Improving an Antibody Fv Against a Bacterial HTH iclR-Type Domain

Target, HTH iclR-type domain-containing protein, from Bacteria: MSGAAVARVLNSLQEEGGLMGTDIAALTDVSKTTVHRWLTGKAAPQPKSELIISDLNYVVQKLRDYYKPENIRLWLHSRHPQLNGERAIDLIHENRTDEVLTIIARLDADAFV
Starting antibody Fv, heavy chain (H:) and light chain (L:), each numbered sequentially along the chain shown: VH: EVKLVESGGGLVKPGGSLKLSCAASGFTIKNKPLSWVRQTPEKRLEWVATIFGPESEIYSLDSVKGRFTFFRDNARNTLYLQMSSLRSEDTAMYFCSRRDLETQSSYWGQGTLVTVSS VL: DVLMTQTPLSLPVGLGDQASISCRSSQSVVDSDGTTYLEWYLQKPGQSPKLLIYKVSNRASGVPDRFSGSGSGTDFTLKISRVEAEDLGVYYCFQKKHVPPTFGGGTKLEIK

Predicted starting complex, target first:
Amino acid sequence: MSGAAVARVLNSLQEEGGLMGTDIAALTDVSKTTVHRWLTGKAAPQPKSELIISDLNYVVQKLRDYYKPENIRLWLHSRHPQLNGERAIDLIHENRTDEVLTIIARLDADAFV
Amino acid sequence: EVKLVESGGGLVKPGGSLKLSCAASGFTIKNKPLSWVRQTPEKRLEWVATIFGPESEIYSLDSVKGRFTFFRDNARNTLYLQMSSLRSEDTAMYFCSRRDLETQSSYWGQGTLVTVSS
Amino acid sequence: DVLMTQTPLSLPVGLGDQASISCRSSQSVVDSDGTTYLEWYLQKPGQSPKLLIYKVSNRASGVPDRFSGSGSGTDFTLKISRVEAEDLGVYYCFQKKHVPPTFGGGTKLEIK
């Protein structure tokens, strides 16, 4: 993924997912300054961080059908009984995004009618 | 207050076309799933379509694919249903609906009547 | 397509009586995590359908506690413990586990 492509994804995460640079920094285990450099295209994330950002973006894109940005951020940081009381953001950090996507698929089913 | 208002129904001959509107107020339709449900003269309810997201993933009955198209006008906060090649079986009251997953609230309009008769 | 069969088609009851409406699906409407996507709607005369019950047994906002839903798998029941005149109309069950989501044929509740 190019530096320009990463910057576009990070901007989308802030605008559409309500995420702050500090949220992204915590998720990827880097400094806020490092996230700023990604946002401005002055650096690219390592492959580990890039996977986490990509997974987060995919989750945010699915949630935007249902929630405003501030509520997407809240949803990601909330504990979910369907995730055994864990936070979605923590599962994404732990490379368990498939578990998050499973409960999001239920939102799609709920959205019919 | 969330409100949905359907319009554009009328009498049309088989093979004809109509454009239905679902005007929303009290929420922004952008990125929000919306559904069309129709009720036949026999009072049977039939789901027609659900339209997801701004890039519109659309689920619809096989019987309406190729004849019904769906699109949003975010500036007017309105969902449109363009019907073509209408059949007598399409005669129904057409409702649009929204399910708010944050509250589990269900909102339906009052419907617009489509009559397809030779 | 999942067929939803409601019985009875018409249910005349006296005010204050209990009413019971059955809905059976041709396939399970239970998701792999145990969530059951079965709903009940009421359409009063001259109105659009209104959600009564979602996920088998959860009452929608403003629905009186005399309405209760139960069931599992393919067999579901709506009960009204004390029928009031405002309960008249047609009741529909609805599944949305499978696409296309499908309604039952309706049960008309009538006061004798």
């Amino acid at each position: 993924m190019s530096g320009a492509a990463v910057a576009r994804v990070l901007n989308s995460l802030q605008e559409e997912g309500g995420l702050m640079g500090t949220d992204i920094a915590a998720l990827t285990d880097v400094s806020k300054t490092t996230v700023h450099r990604w946002l401005t295209g002055k650096a690219a994330p390592q492959p580990k961080s890039e996977l986490i950002i990509s997974d987060l973006n995919y989750v945010v894109q699915k949630l935007r059908d249902y929630y405003k940005p501030e509520n997407i951020r809240l949803w990601l940081h909330s504990r979910h009984p369907q995730l055994n009381g864990e936070r979605a953001i923590d599962l994404i950090h732990e490379n368990r995004t498939d578990e998050v996507l499973t409960i999001i698929a239920r939102l799609d089913a709920d959205a019919f009618v | 207050e969330v409100k949905l208002v359907e319009s554009g129904g009328g009498l049309v001959k088989p093979g004809g076309s109509l454009k239905l509107s679902c005007a929303a107020s009290g929420f922004t339709i952008k990125n929000k799933p919306l559904s069309w449900v129709r009720q036949t003269p026999e009072k049977r309810l039939e789901w027609v379509a659900t339209i997801f997201g701004p890039e519109s993933e659309i689920y619809s009955l096989d019987s309406v694919k190729g004849r019904f198209t769906f699109f949003r006008d975010n500036a007017r906060n309105t969902l449109y249903l363009q019907m073509s090649s209408l059949r007598s079986e399409d005669t129904a009251m057409y409702f649009c609906s929204r399910r708010d997953l944050e509250t589990q609230s269900s909102y339906w309009g009052q419907g617009t009547l489509v009559t397809v008769s030779s | 397509d999942v067929l939803m069969t409601q019985t009875p088609l018409s249910l005349p009851v006296g005010l204050g009586d209990q009413a019971s409406i059955s809905c059976r699906s041709s396939q399970s409407v239970v998701d792999s995590d145990g969530t059951t996507y079965l709903e009940w709607y009421l359409q009063k005369p001259g109105q659009s359908p209104k959600l009564l019950i979602y996920k088998v047994s959860n009452r929608a906002s403003g629905v009186p506690d005399r309405f209760s839903g139960s069931g599992s798998g393919t067999d579901f029941t709506l009960k009204i413990s004390r029928v009031e005149a405002e309960d008249l109309g047609v009741y529909y069950c609805f599944q949305k586990k499978h696409v296309p989501p499908t309604f039952g044929g309706g049960t008309k509740l009538e006061i004798k």
Nothing here was measured: the structures are computed models, and each binding change reflects how well a structure prediction model rated that mutant's interface.

1. The first mutant was H:Asn31Leu/L:Tyr37Phe. H:Asn31, in CDR-H1, packed against the target's Arg64, and L:Tyr37, in CDR-L1, packed against the target's Asp110. When H:Asn31Leu/L:Tyr37Phe was modeled, the complex with the target was predicted to be essentially unaffected, so neither change was kept. H:Leu31 still packed on target Arg64, and L:Phe37 reached target Ala109 as well as Asp110. The likely reason is that both new side chains filled much the same space as the old ones.

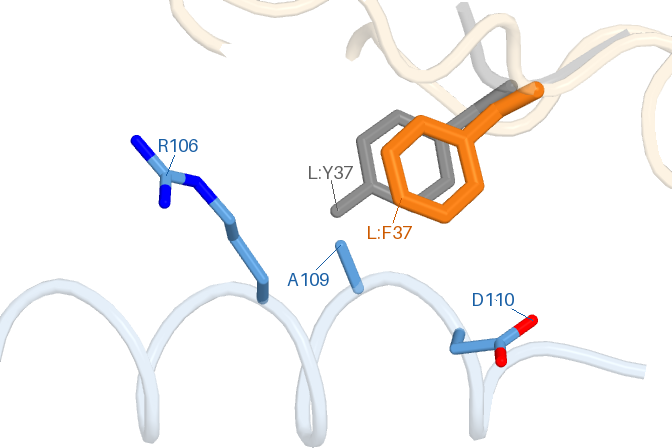
L:Tyr37Phe beside target residues Arg106, Ala109 and Asp110, with the old side chain in gray, the new one in orange and the target in blue. Dashes in these pictures mark polar contacts in a single prediction; a bond that most other predictions lack is treated as absent in the text.

2. The next mutant was H:Pro54Ala/H:Glu55Ser, two neighboring changes in CDR-H2. H:Pro54 only grazed the target's Asp65, and H:Glu55 had no steady contact. With H:Pro54Ala/H:Glu55Ser in place, the best design so far was predicted to be outperformed as a binder of the target, by a plain margin. Both changes were carried forward. H:Ala54 now packed on target Arg64, and its backbone formed a hydrogen bond to target Asp65. H:Ser55 lay lightly against target Gln61, Lys62 and Asp65, while nearby H:Glu57 gained a salt bridge with target Lys62. A hydrogen bond from H:Glu102 to target Asn71 was lost. Proline limits the hydrogen bonding of its own backbone, so replacing it probably helped this loop, although the two changes were not tested apart.

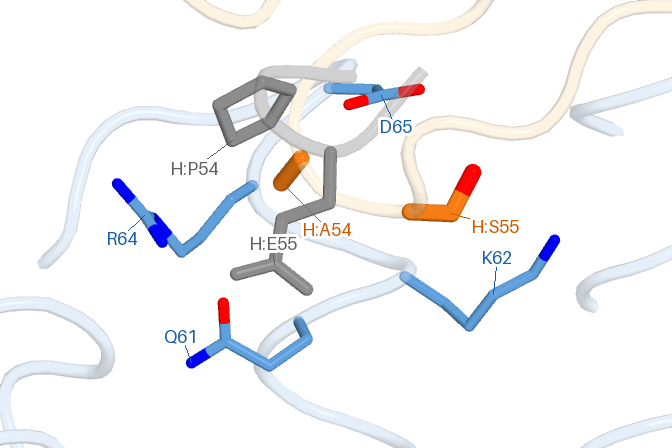
H:Pro54Ala and H:Glu55Ser beside target residues Gln61, Lys62, Arg64 and Asp65.

3. Then came H:Thr50Glu/H:Tyr59Asp, also in CDR-H2. Both original residues packed on the target's Phe112. Summary line: H:Thr50Glu/H:Tyr59Asp and predicted binding to the target. Direction: downward, and by a large step. The best design so far stayed as it was. The model could no longer place the mutant with confidence, so there were no new contacts to read. A plausible cause is that two negative charges were introduced where an aromatic target side chain had been met by uncharged ones.

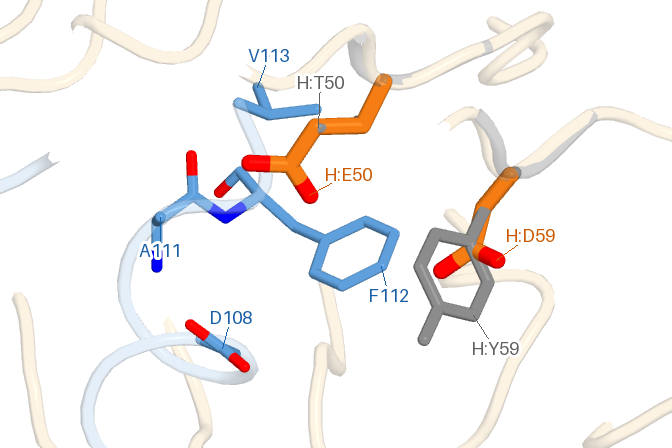
H:Tyr59Asp and H:Thr50Glu, laid onto the earlier design's pose, beside target residues Asp108, Ala111, Phe112 and Val113.

4. The mutant H:Lys32Tyr/L:Asp33Trp changed one residue in CDR-H1 and one in CDR-L1. H:Lys32 made only slight contact with the target's Asp65, whereas L:Asp33 packed on the target's Arg106 and formed a salt bridge with it. H:Lys32Tyr/L:Asp33Trp seemed to diminish predicted affinity, by a plain margin, and was not kept. H:Tyr32 touched target Asp65 no more than lysine had. L:Trp33 spread over target Gln82, Thr102, Ile103 and Arg106, but the salt bridge was gone. The wider contact apparently did not make up for the lost charge pairing, though the tyrosine may have contributed too.

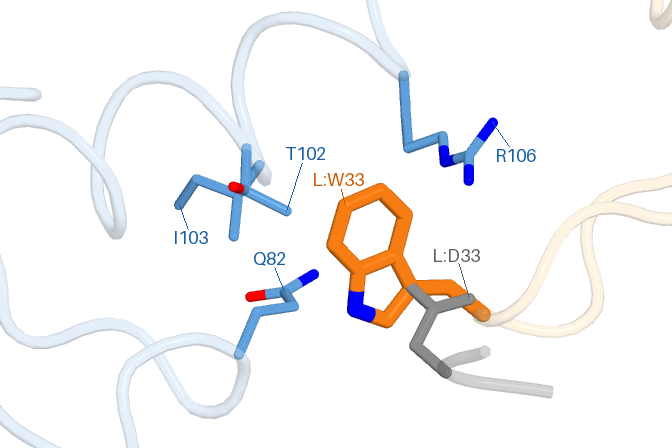
L:Asp33Trp beside target residues Gln82, Thr102, Ile103 and Arg106.

5. The mutant H:Asn31Tyr/H:Ser55Gly returned to CDR-H1 and CDR-H2. In the best design so far, H:Asn31 skimmed the target's Arg64 and Asp65, and H:Ser55 lay lightly against the target's Gln61, Lys62 and Asp65. Relative to the best design so far, H:Asn31Tyr/H:Ser55Gly was predicted to leave complex formation with the target about the same. Neither change was kept. H:Tyr31 packed on target Tyr67, Lys68 and Pro69, and H:Phe52 gained contacts with target Asp65, Tyr66 and Ala111. On the other side of the ledger, H:Gly53 lost a backbone hydrogen bond to target Asp65, and H:Glu57 lost its salt bridge with target Lys62. The new aromatic contact and the lost polar ones may have roughly canceled.

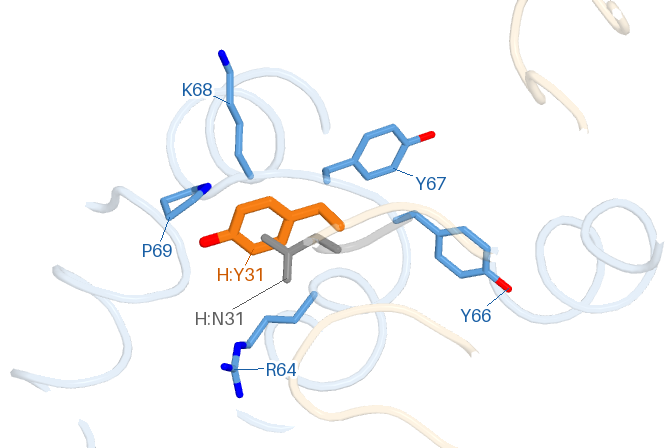
H:Asn31Tyr beside target residues Arg64, Tyr66, Tyr67, Lys68 and Pro69.

6. Four changes were combined in H:Asn31Tyr/H:Ala54Pro/L:Asp31Ser/L:Val56Leu. H:Asn31 had only slight contact with the target; H:Ala54 packed on the target's Arg64 and made its backbone hydrogen bond to the target's Asp65; L:Asp31, in CDR-L1, packed on the target's Arg106 and formed a salt bridge with it; L:Val56, in CDR-L2, had no steady contact. With these four changes, the predicted hold of the binder on the target loosened by a plain margin, and none was kept. H:Tyr31 packed on target Arg64 alone. H:Pro54 still packed there but lost the bond to target Asp65, L:Ser31 scarcely reached target Arg106, and L:Leu56 touched nothing steadily. The missing polar contacts are the likeliest explanation, but the changes cannot be ranked.

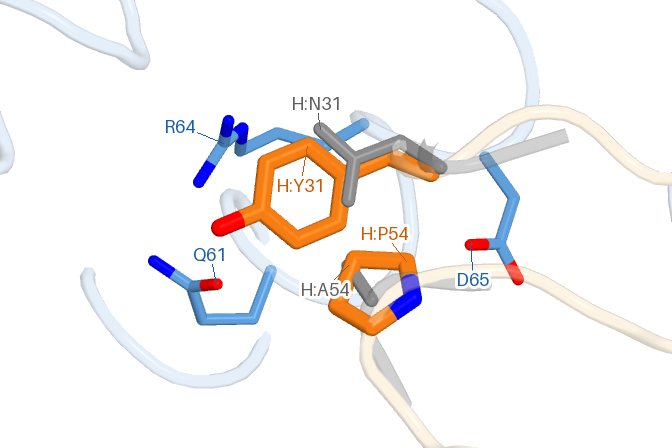
H:Ala54Pro and H:Asn31Tyr beside target residues Gln61, Arg64 and Asp65.

7. The mutant H:Asn31Tyr/H:Glu57Arg paired the same CDR-H1 tyrosine with a charge reversal in CDR-H2. H:Asn31 still made only slight contact, while H:Glu57 had a salt bridge with the target's Lys62 but lay close to the like-charged Asp108 of the target. When H:Asn31Tyr/H:Glu57Arg was modeled, the complex with the target was predicted to be stabilized by a plain margin, and both changes were carried forward. H:Tyr31 packed on target Tyr67, Lys68 and Pro69, with backbone-to-backbone hydrogen bonds to target Tyr66 and Tyr67. H:Arg57 formed salt bridges with target Asp65 and Asp108 and a hydrogen bond to target Tyr66. The positive charge suits this acidic pair. Since H:Tyr31 had brought no predicted gain in two other combinations, H:Arg57 may matter here, but it was not isolated.

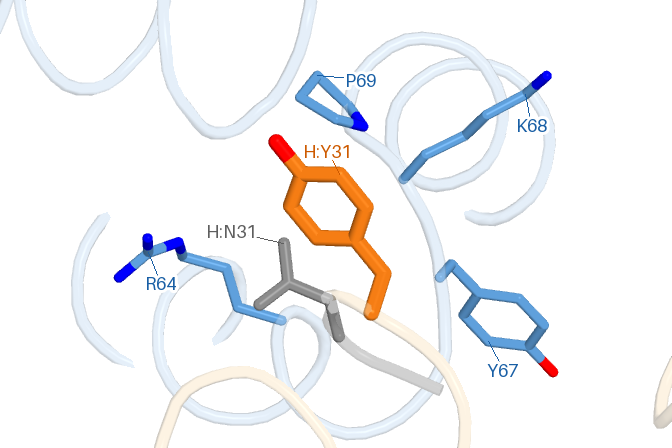
H:Asn31Tyr beside target residues Arg64, Tyr67, Lys68 and Pro69.

8. The mutant H:Lys32Ser/H:Ile58Thr/L:Val56Leu/L:Lys97Leu mostly altered residues away from the contacts. H:Lys32 lightly touched the target's Asp65, Tyr66 and Asn71; H:Ile58 in CDR-H2, L:Val56 in CDR-L2 and L:Lys97 in CDR-L3 had no steady contact. With these four changes, the best design so far was again predicted to be outperformed as a binder of the target, by a plain margin, and all four were carried forward. H:Ser32 kept only a light touch on target Asp65, and the other three new residues still had no steady contact. The contacts do not explain the gain, and no single change can be credited with it.

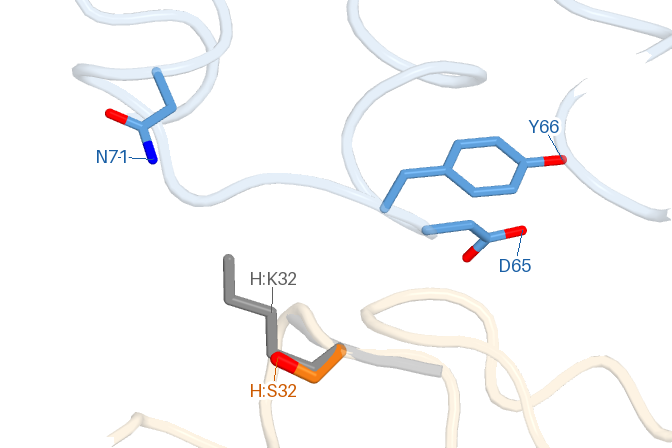
H:Lys32Ser beside target residues Asp65, Tyr66 and Asn71.

9. The mutant H:Thr50Ile/H:Gly53Met/H:Arg57Lys/L:Ser32Met placed three changes in CDR-H2 and one in CDR-L1. H:Thr50 packed on the target's Phe112; H:Gly53 shared a backbone-to-backbone hydrogen bond with the target's Asp65; H:Arg57 held the target's Asp65, Asp108 and Tyr66; L:Ser32 grazed the target's Arg106. Summary line: these four changes and predicted binding to the target. Direction: downward, and steeply. None was kept. Many contacts nevertheless survived or grew: H:Ile50 packed on target Ala111 and Phe112, H:Met53 covered target Arg64 through Tyr67 while keeping its backbone bond, and H:Lys57 kept every contact of the arginine. However, H:Ala54 lost a backbone hydrogen bond with target Arg64, and H:Glu102 no longer packed on target Tyr67. Added bulk may have crowded the loop, but the contacts do not settle the matter.

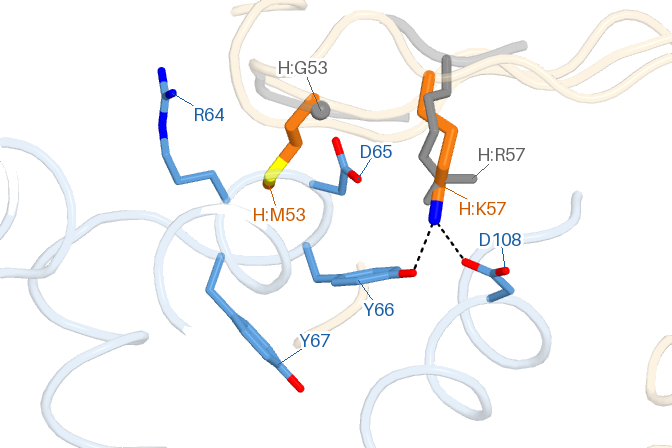
H:Arg57Lys and H:Gly53Met beside target residues Arg64, Asp65, Tyr66, Tyr67 and Asp108.

10. The mutant H:Ile29Val/H:Gln104Asp made two modest changes, in CDR-H1 and CDR-H3. H:Ile29 had no steady contact, and H:Gln104 just brushed the target's Asp110. H:Ile29Val/H:Gln104Asp seemed to leave predicted affinity about intact, and the best design so far was retained. Neither new residue had a steady contact, and H:Phe52 lost its packing on target Ala111. The small effect probably reflects how little these two side chains were doing at the interface.

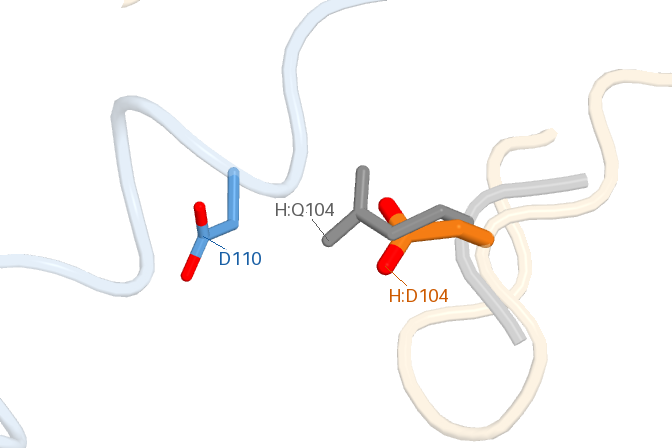
H:Gln104Asp beside target residue Asp110.

11. The mutant H:Gly53Tyr/H:Glu102His changed CDR-H2 and CDR-H3. H:Gly53 had its backbone hydrogen bond with the target's Asp65, and H:Glu102 packed on the target's Tyr67 and hydrogen-bonded to the target's Asn71. Relative to the best design so far, H:Gly53Tyr/H:Glu102His was predicted to disfavor complex formation with the target strongly, and it was not kept. H:Tyr53 barely met target Arg64 and Asp65 and lost the backbone bond. H:His102 packed on target Asn71 and Leu74 without the former hydrogen bond. Backbone bonds from H:Tyr31 to target Tyr67 and from H:Ala54 to target Arg64 also disappeared. That shared loss of polar contacts fits the result, but the two changes remain entangled.

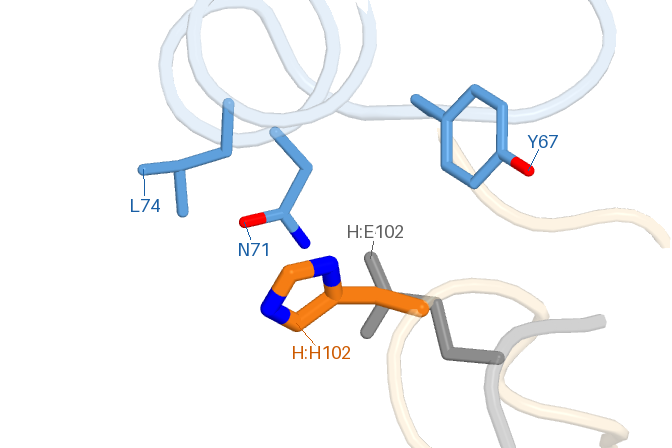
H:Glu102His beside target residues Tyr67, Asn71 and Leu74.

12. The mutant H:Tyr31Trp/H:Tyr59Ile replaced two aromatic residues. H:Tyr31 packed on the target's Tyr67, Lys68 and Pro69 and had a backbone hydrogen bond with Tyr67; H:Tyr59 packed on the target's Asp108 and Phe112 and hydrogen-bonded to Asp108. With H:Tyr31Trp/H:Tyr59Ile, the predicted hold of the binder on the target was about unchanged, and neither change was kept. H:Trp31 packed on the same three target residues without the backbone bond, and H:Ile59 packed on target Phe112 alone. The retained nonpolar contact may have offset the lost hydrogen bonds.

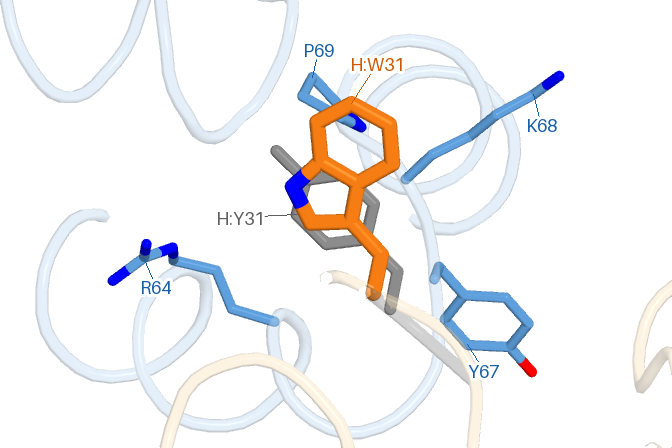
H:Tyr31Trp beside target residues Arg64, Tyr67, Lys68 and Pro69.

13. The mutant H:Ser35Trp/H:Phe52Lys/H:Leu101Asn/L:Lys96Met altered four contact residues, one in each heavy-chain CDR and one in CDR-L3. H:Ser35 packed on the target's Val113 and hydrogen-bonded to its backbone. H:Phe52 packed on the target's Asp65, Tyr66, Asp108 and Ala111, and H:Leu101 on Tyr66, Tyr67, Asp110 and Ala111. L:Lys96 packed on the target's Ala109, Asp110 and Phe112, with hydrogen bonds to the backbone of the last two. When this mutant was modeled, the complex with the target was predicted to be strongly destabilized, and none of the changes was kept. No confident placement remained from which to read new contacts. Changing size or polarity at four contact points together plausibly undid the fit, but the damage cannot be divided among them.

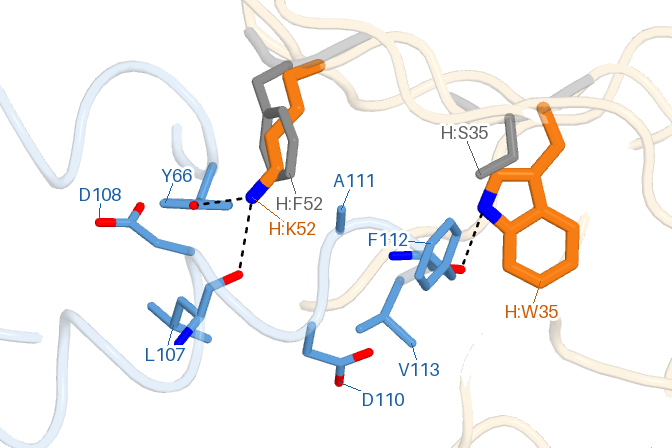
H:Phe52Lys and H:Ser35Trp beside target residues Tyr66, Leu107, Asp108, Asp110, Ala111, Phe112 and Val113.

14. The mutant H:Ala54Ser/H:Gln104Glu made two small changes, in CDR-H2 and CDR-H3. H:Ala54 packed on the target's Arg64 and made backbone hydrogen bonds to Arg64 and Asp65, while H:Gln104 brushed the target's Asp110. With H:Ala54Ser/H:Gln104Glu, the best design so far was predicted to be about matched as a binder of the target, and it stayed in place. H:Ser54 kept all of alanine's contacts and added a side-chain hydrogen bond to the backbone of target Arg64. H:Glu104 sat close to target Asp110, which carries the same charge. That repulsion may have offset the extra bond.

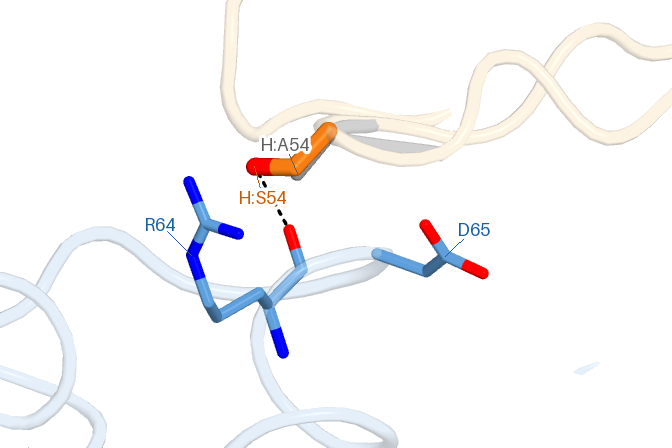
H:Ala54Ser beside target residues Arg64 and Asp65.

15. The mutant H:Ser97Asp/L:Lys55Phe changed CDR-H3 and CDR-L2. H:Ser97 lightly touched the target's Val113, and L:Lys55 formed a salt bridge with the target's Asp110. Summary line: H:Ser97Asp/L:Lys55Phe and predicted binding to the target. Direction: none to speak of. Neither change was kept. H:Asp97 packed on target Val113, while L:Phe55 hardly touched target Asp110. L:Tyr37 gained a hydrogen bond to that same aspartate, which may have compensated for the lost salt bridge.

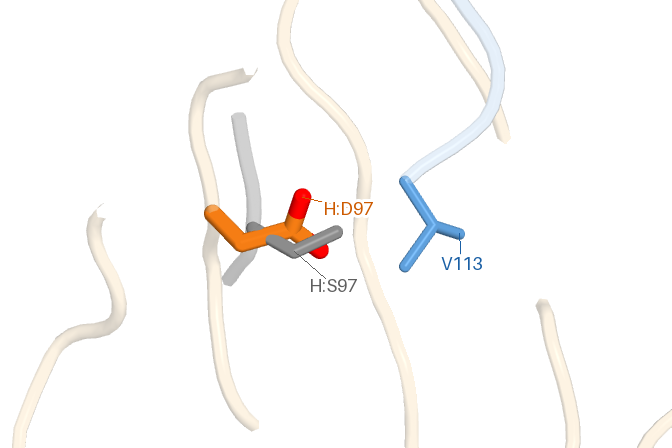
H:Ser97Asp beside target residue Val113.

The overall best was the mutant from paragraph 8, which carries H:Asn31Tyr, H:Lys32Ser, H:Pro54Ala, H:Glu55Ser, H:Glu57Arg, H:Ile58Thr, L:Val56Leu and L:Lys97Leu. It was predicted to bind far better than the starting design.
Sequence of the overall best design: VH: EVKLVESGGGLVKPGGSLKLSCAASGFTIKYSPLSWVRQTPEKRLEWVATIFGASSRTYSLDSVKGRFTFFRDNARNTLYLQMSSLRSEDTAMYFCSRRDLETQSSYWGQGTLVTVSS VL: DVLMTQTPLSLPVGLGDQASISCRSSQSVVDSDGTTYLEWYLQKPGQSPKLLIYKLSNRASGVPDRFSGSGSGTDFTLKISRVEAEDLGVYYCFQKLHVPPTFGGGTKLEIK

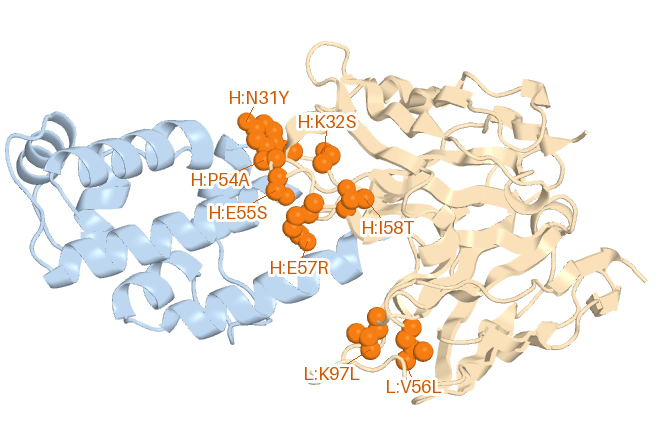
The whole complex, with the target in pale blue, the binder in pale orange and the side chains that differ from the start shown as orange spheres.

What this target wants from a binder, as far as the predictions show, is a close polar fit along its Arg64 to Tyr66 stretch and a mostly nonpolar fit around its end, Ala111 to Val113. In CDR-H2, the predictions favor a small residue at H:54, where alanine and serine scored alike and proline appeared in a weaker combination. They also favor glycine at H:53, since both mutants with a larger residue there fell sharply, though always alongside other changes. A positive charge at H:57 suits target Asp65 and Asp108; lysine kept arginine's contacts, but its own effect is unresolved. At H:31 an aromatic residue gives broad contact with target Tyr67 to Pro69, yet it did not guarantee a gain.

Around target Phe112, H:50 and H:59 are best kept free of negative charge; isoleucine at H:59 was tolerated in its pairing. H:Ser35, H:Phe52, H:Leu101 and L:Lys96 make central contacts and are prudent to keep, although they were only changed together. On the light chain, acidic residues at L:31 and L:33 pair with target Arg106, and both mutants that removed one were predicted to be weaker. L:Lys55 pairs with target Asp110 but seemed replaceable in the one combination tried. Finally, the unexplained gain from residues with little or no contact is a reminder that a contact list does not capture everything the predictions respond to.